# Editing an antibody against a Streptomyces glyoxalase-like domain protein

The starting design is an antibody Fv that sits across strands, loops and a helix of its target, a glyoxalase-like domain protein from Streptomyces.

Target: MTILKTYARLWADDLDRALPLLEQLTGEQPHLRVTFHAVGLGAIGDFLVIAGPAEERAKYSHASATVVVDDLDALQATLESADATINTPATDGPTGRFLYARHADGAGVEYVEWNAELVRRLIHA

Starting design: VH: QVQLQESGPGLVKPSQTLSLTCSFSGFSLTIRNEAVGWIRQPSGKGLEWLAYIFYDGDGDYNPSLKSRLTISKDTSKNQVSLKITSVTAADTAVYFCARRNLLILDYWGQGTLVTVSS VL: DIQMTQSTSSLSASVGDRVTITCRASQRIRNYLAWYQQKPGKAVKLLIYYASYLQSGVPSRFSGSGSGTDYTLTISSLQQEDFATYFCQQSYSGPWTFGQGTKLEIK

Computed backbone of the complex, before any changes:
Amino acid sequence: MTILKTYARLWADDLDRALPLLEQLTGEQPHLRVTFHAVGLGAIGDFLVIAGPAEERAKYSHASATVVVDDLDALQATLESADATINTPATDGPTGRFLYARHADGAGVEYVEWNAELVRRLIHA
Amino acid sequence: QVQLQESGPGLVKPSQTLSLTCSFSGFSLTIRNEAVGWIRQPSGKGLEWLAYIFYDGDGDYNPSLKSRLTISKDTSKNQVSLKITSVTAADTAVYFCARRNLLILDYWGQGTLVTVSS
Amino acid sequence: DIQMTQSTSSLSASVGDRVTITCRASQRIRNYLAWYQQKPGKAVKLLIYYASYLQSGVPSRFSGSGSGTDYTLTISSLQQEDFATYFCQQSYSGPWTFGQGTKLEIK
């Protein structure tokens, strides 16, 4: 099991308003921009912006990071052996499988196994 | 508003090269998860994915047709082009361009018919 | 390559009916499946992505379901404008492949 990418999460009302500063700070363009349920997701550098109405984005505020891994099942086993709680079980989503965990120390993290084509295009490009 | 429109020659003779152009608006093909792709549909048959091209010019091709396909873009004109070499009657189809957003084709053109005939 | 099969090529129904269109993959595709609506002379329209997520602007009478290899598109109350051909498409593995289509005819 390997960690492929780690994103710091940021929350905003609107992607178009949030991304320009991050483009300036990172010197990059977003490499991912999608809609998921009622929120927009924008990835740029090592940031993941979650944008939308306050009540919709609040559903994601319990986790501070999104971590892309190559094997979500192996990751879950490691987390459980370290006394982490799986708050959201492995769930299929448009980019791949994801889960939410709370580490024994209280840290909340989304772990995701992206579709292999997306890993090639967005991470290994 | 995202829009795409195909243009092509209508009629092409066997063994020639078929050239197609997709003109699009409402996006600029500047984000890694965006691509423009080509799909075709022979009369009375299903859809067949051909190729797509990303913002950086990297292309991905249907392996069964890869040796005959070339996809390219002109970002300044918001255009993507597809060439198919050595055409035969089997290449007669309606050709669509579409925007790929991650793993879906969320906006399509109306299609353009290309007939390969002597 | 992953084969997508829509076993019904044509289906007749009346306005107001509940219609179900099926699609089967030759292997598991983990919900990487979309449904499209095609009308003659018009741009193809995305209806459903990731098996069950409704595309923005698509009427709520459309829904998708299924998992593994078996997937369905449901129209809960058929309208006259729903006369069209419907295609499924997998995006789990390249090359991306489509079902052959189901033509929905309204009487």

Numbering is sequential along each chain. Antibody residues carry a VH or VL label, and unlabelled residues are the target's.

VH Ile31, VH Arg32 and VH Asn33 lie along the strand from His31 to Arg33. VH Leu102 rests against Leu32, Val34 and Leu118, while VL Tyr50 covers Asp92 to Pro94. Salt bridges join VH Asp58 to Arg121, VH Arg100 to Glu117 and VL Arg30 to Asp92.

All structures and binding changes here are predicted, not measured. Each step edits the baseline, the best design so far.

## VH T30I

Will the target be bound less tightly after VH T30I?

Prediction: No, about equally tightly. Threonine and isoleucine both merely graze Gln29, and the baseline stays.

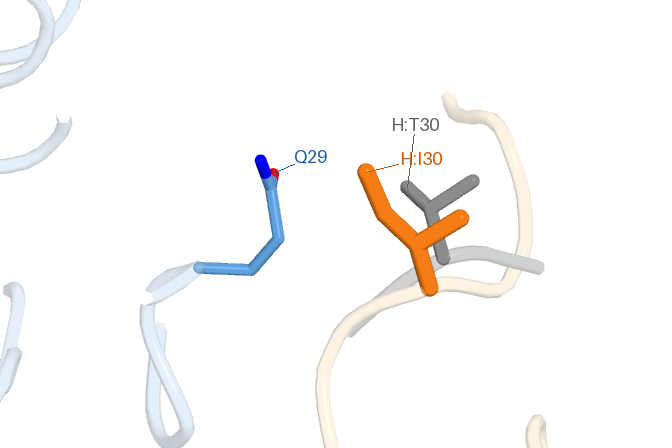
VH T30I beside Gln29, with the old side chain gray, the new one orange and target residues blue. Only one of the repeated predictions is pictured each time, with dashes for its possible hydrogen bonds; some don't hold up in repeat predictions, and the text doesn't count them.

## VH N33W

Would swapping the baseline for VH N33W improve our binder?

Prediction: No, a large setback. Asparagine touches Leu32 and hydrogen-bonds to the Arg33 backbone. With tryptophan the antibody cannot be placed reliably, perhaps because the double ring is too bulky beside this strand.

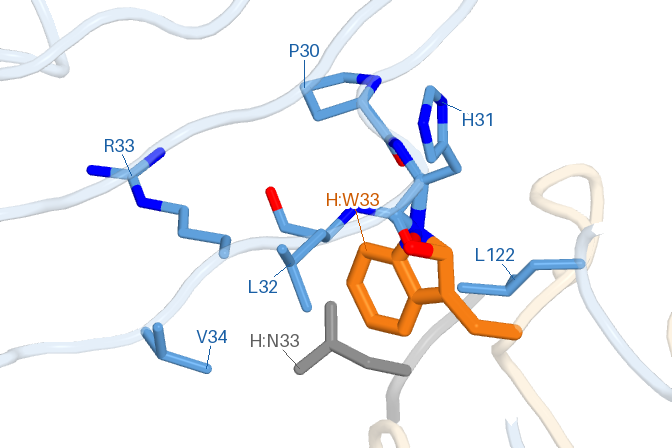
VH N33W with Pro30 to Val34 and Leu122.

## VH N33S + VH L103F + VL S52K

Does binding go down after these three replacements?

Prediction: No, it goes up, and all three enter the baseline. VH Ser33 still touches Leu32 but makes a backbone-to-backbone hydrogen bond with His31, while VH Asn101 takes over bonding to the Arg33 backbone. VH Phe103 keeps leucine's contacts with Asn115 and Leu118 and also reaches Glu117. VL position 52 makes no lasting contact either way. A closer fit to the strand may help, but no replacement can be credited alone.

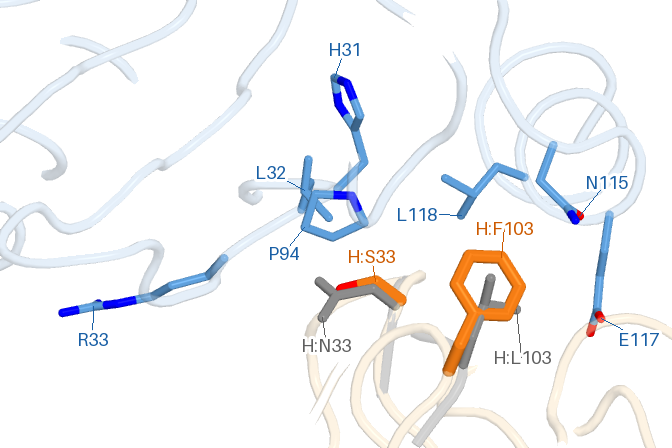
VH N33S + VH L103F with His31 to Arg33, Asn115, Glu117 and Leu118.

## VH N101D + VH F103L + VL Y92F

Would this combination be a gain or a loss for binding?

Prediction: A large loss. In the baseline, VH Asn101 bonds to the Arg33 backbone, VH Phe103 meets the helix and VL Tyr92 brushes Asn115. The variant has no dependable pose to compare. One possible cause is that aspartate adds a charge and lacks asparagine's hydrogen-bond donor.

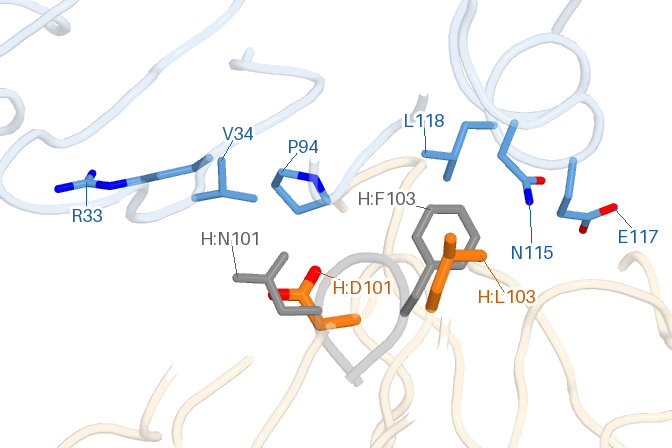
VH N101D + VH F103L with Arg33, Val34, Asn115, Glu117 and Leu118.

## VL Y50F

Will the target be held less tightly after VL Y50F?

Prediction: No, more tightly, so the baseline adopts it. The ring stays against Asp92, Gly93 and Pro94, although the hydrogen bond to the Gly93 backbone disappears. That bond may not repay the cost of stripping water from tyrosine's hydroxyl.

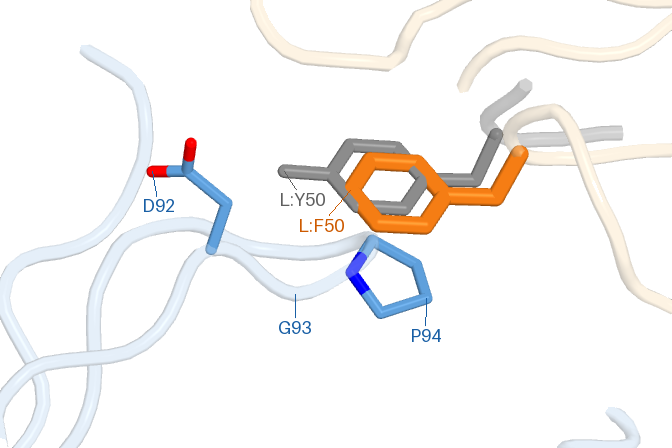
VL Y50F with Asp92, Gly93 and Pro94.

## VH T30L + VH N101F + VH L102M

Would this variant improve on the baseline?

Prediction: No, a major setback. VH Thr30 is peripheral, but the other replacements remove the amide at the Arg33 backbone and alter the side chain between Leu32, Val34 and Leu118. No reliable pose emerges, so crowding there is only a guess.

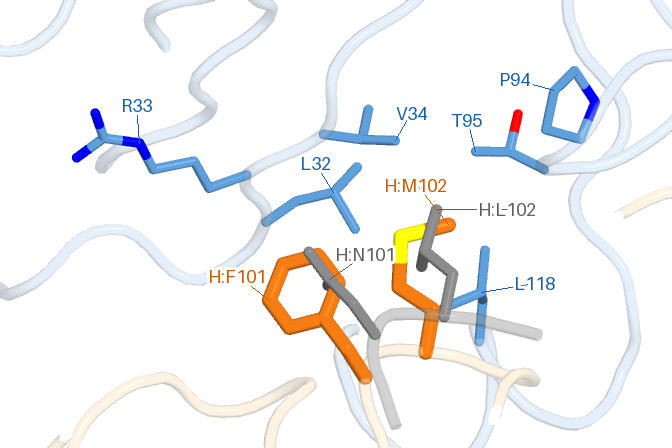
VH N101F + VH L102M with Leu32 to Val34, Pro94, Thr95 and Leu118.

## VH F54Y

Does binding drop after VH F54Y?

Prediction: No, it stays about level. Either ring lies against Arg121, and the hydroxyl adds no contact. The baseline keeps phenylalanine.

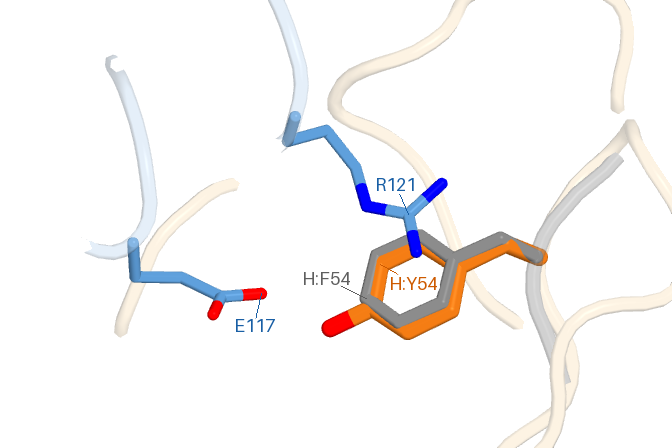
VH F54Y with Glu117 and Arg121.

## VH R32Y + VH R100N + VL F50V

Is this trio a gain or a loss for binding?

Prediction: A loss. VH Tyr32 still touches His31 and Leu122 but drops arginine's hydrogen bond to the Leu122 backbone. VH Asn100 gives up the Glu117 salt bridge, and the smaller VL Val50 misses Pro94. Elsewhere, VH Leu102 trades Leu32 for Pro94, and Asp92 loses its bridge with VL Arg30 while bonding to VL Asn31. The new contacts apparently fail to compensate.

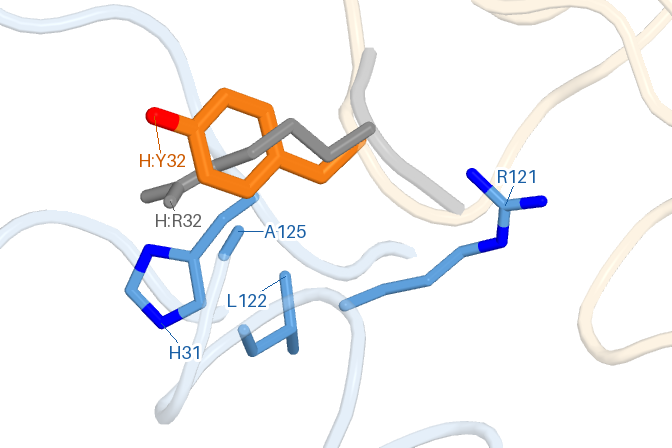
VH R32Y with His31, Arg121, Leu122 and Ala125.

## VL Y32T

Will VL Y32T loosen the hold on the target?

Prediction: No, it holds about equally tightly. Tyrosine only skims Gly93 to Gly96 and Asn115, so probably little is lost when threonine falls out of contact. The baseline keeps tyrosine.

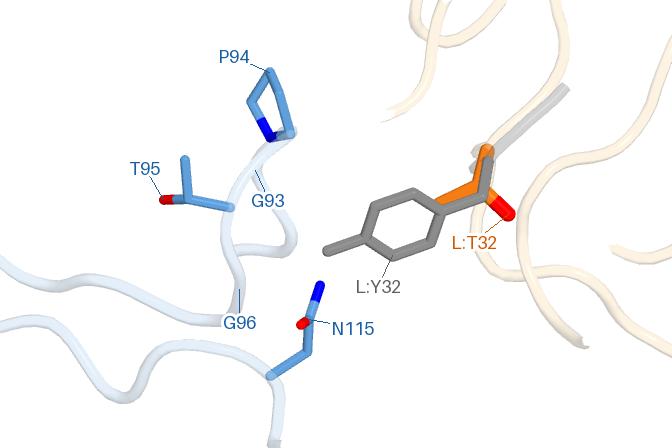
VL Y32T with Gly93 to Gly96 and Asn115.

## VH R32K + VH D60E + VL Y49R

Would these replacements improve the baseline?

Prediction: No, a setback. VH Lys32 keeps arginine's packing but loses the Leu122 backbone bond. Unlike the shorter aspartate, VH Glu60 forms salt bridges with Arg120 and Arg121, but it also approaches negative Glu117. VL Arg49 turns a glancing contact into a hydrogen bond with the Thr35 backbone, and VH Ser33 gains one to the His31 backbone. Repulsion and the lost bond may outweigh these additions.

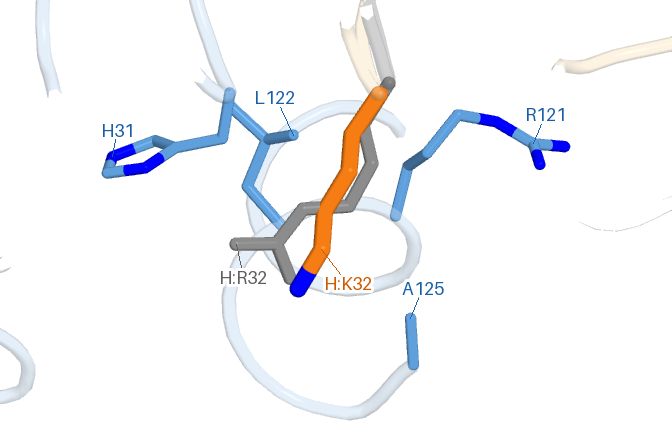
VH R32K with His31, Arg121, Leu122 and Ala125.

## VH F103V + VL R30L + VL Y92T

Does binding fall with this combination?

Prediction: Yes, steeply. VH Val103 loses the ring's contact with Asn115 and only brushes Pro94. VL Leu30 escapes arginine's repulsion from Arg97, but gives up packing there and the Asp92 salt bridge. VL position 92 has no lasting contact before or after, so the other two replacements are the likelier causes.

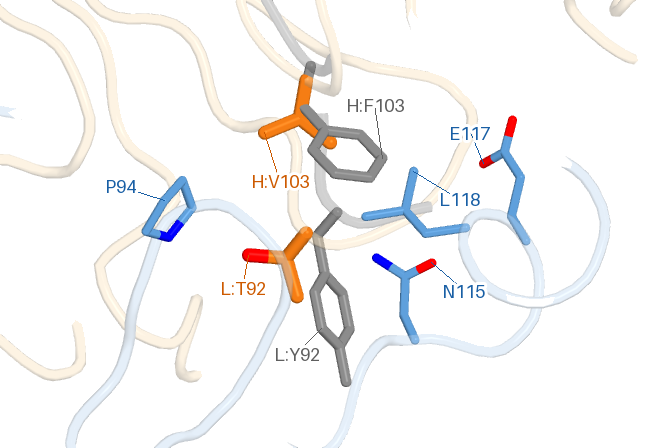
VH F103V + VL Y92T with Pro94, Asn115, Glu117 and Leu118.

## VH F54R + VL R30S + VL Y32E

Would these changes of charge be a gain or a loss?

Prediction: A large loss. VH Arg54 puts a positive charge where a ring meets Arg121, VL Ser30 cannot form the Asp92 salt bridge, and VL Glu32 replaces a lightly touching ring with an acid. Repulsion is plausible, but the pose is too uncertain to show it.

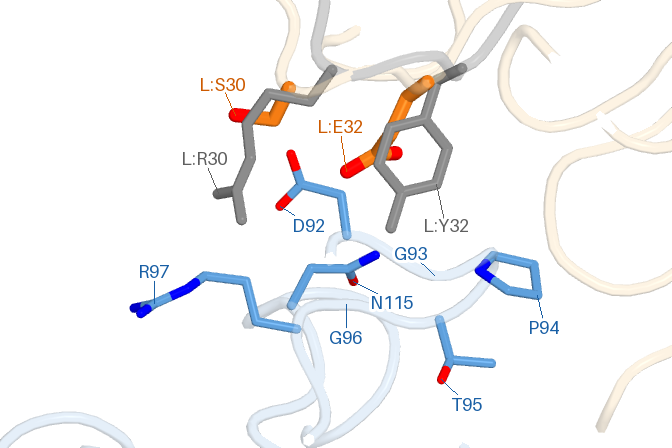
VL R30S + VL Y32E with Asp92 to Arg97 and Asn115.

## VH T30I + VH Y55H + VH G59A

Will the target be bound less tightly after this step?

Prediction: No, more tightly, and all three join the baseline. VH Ile30 settles against Gln29, which threonine only grazes. VH positions 55 and 59 make no lasting contact in either form. Since VH T30I alone makes little difference in the starting design, the contacts do not fully explain this gain.

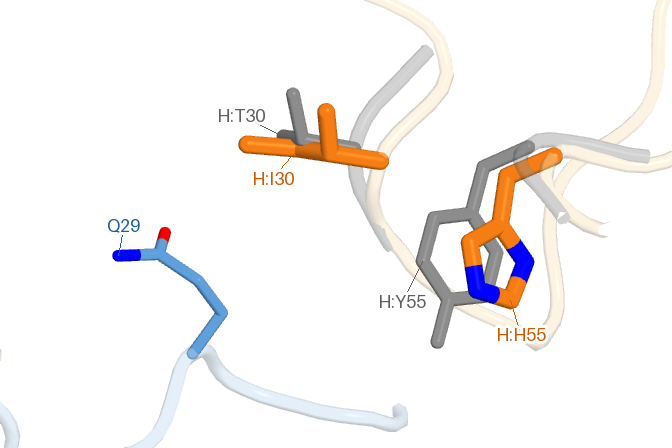
VH T30I + VH Y55H with Gln29.

## VL Y32T + VL F50Y + VL S93D

Would switching to this variant improve our binder?

Prediction: No, a setback. In this baseline, VL Tyr32 bonds to the Gly93 backbone and rests on Pro94; threonine does neither. VL Tyr50 regains its own Gly93 bond but leaves Asp92, and VL position 93 stays out of contact. Thinner coverage of Asp92 to Pro94 may be the cost.

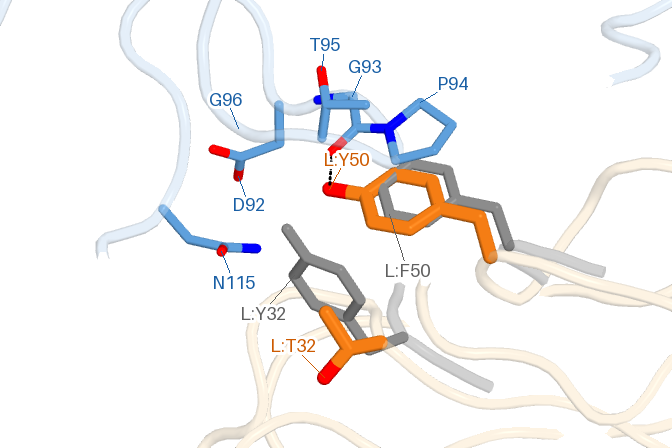
VL Y32T + VL F50Y with Asp92 to Gly96 and Asn115.

## VH F54W + VH N101D + VL F50Y

Does binding go down after these replacements?

Prediction: Yes, by a lot. VH Trp54 still lies against Arg121, but VH Asp101 loses the Arg33 backbone bond and VL Tyr50 comes away from Asp92 to Pro94. VH Phe103 shifts from Asn115 to Pro94. Losing the strand anchor may let the whole antibody slip, though no step tests VH N101D alone.

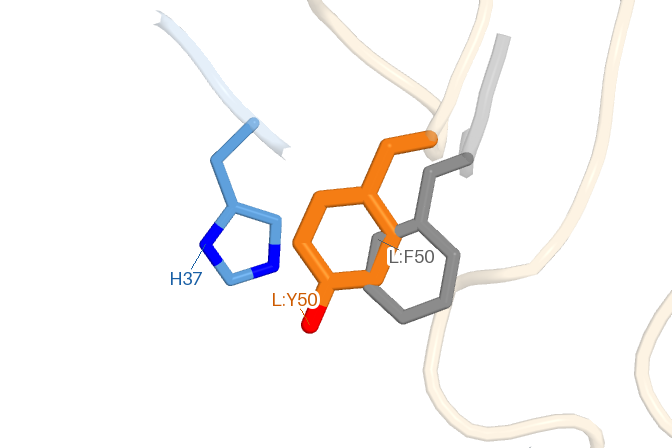
VL F50Y with His37, the old binder laid onto the new pose.

## The final design

The best design carries VH T30I + VH N33S + VH Y55H + VH G59A + VH L103F + VL Y50F + VL S52K. It is predicted to bind far better than the start, with a confidently modelled interface.

Final design: VH: QVQLQESGPGLVKPSQTLSLTCSFSGFSLIIRSEAVGWIRQPSGKGLEWLAYIFHDGDADYNPSLKSRLTISKDTSKNQVSLKITSVTAADTAVYFCARRNLFILDYWGQGTLVTVSS VL: DIQMTQSTSSLSASVGDRVTITCRASQRIRNYLAWYQQKPGKAVKLLIYFAKYLQSGVPSRFSGSGSGTDYTLTISSLQQEDFATYFCQQSYSGPWTFGQGTKLEIK

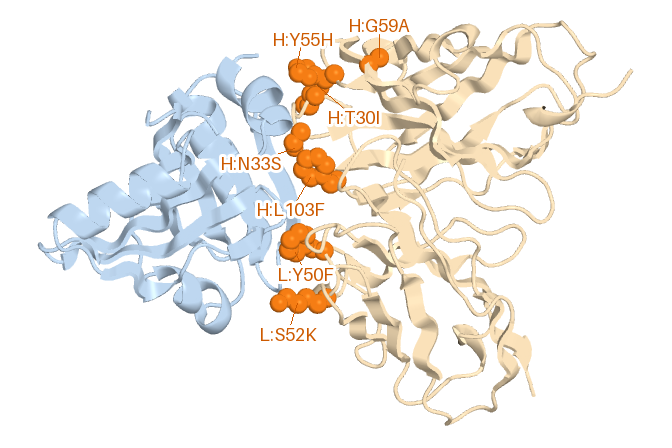
The final complex, with the target pale blue, the binder pale orange and side chains that differ from the start as orange spheres.

## What this target wants

Along the His31 to Val34 strand, the predictions favor nonpolar packing from VH Ile31 and VH Leu102, arginine at VH 32, and backbone hydrogen bonds from small VH Ser33 and neutral VH Asn101.

At the helix, they favor rings at VH 54 and VH 103, plus matched charges: VH Asp58 facing Arg120 and Arg121, and VH Arg100 facing Glu117. Around Asp92 to Pro94, they favor positive VL Arg30 and phenylalanine over tyrosine at VL 50, with VL Tyr32 alongside and VL Tyr53 covering Phe36 and His37.

The predictions argue most directly against tryptophan at VH 33. Combined replacements also suggest keeping VH Asn101, avoiding a small side chain at VH 103, and neither breaking the salt bridges nor adding like charges beside Glu117 or Arg121.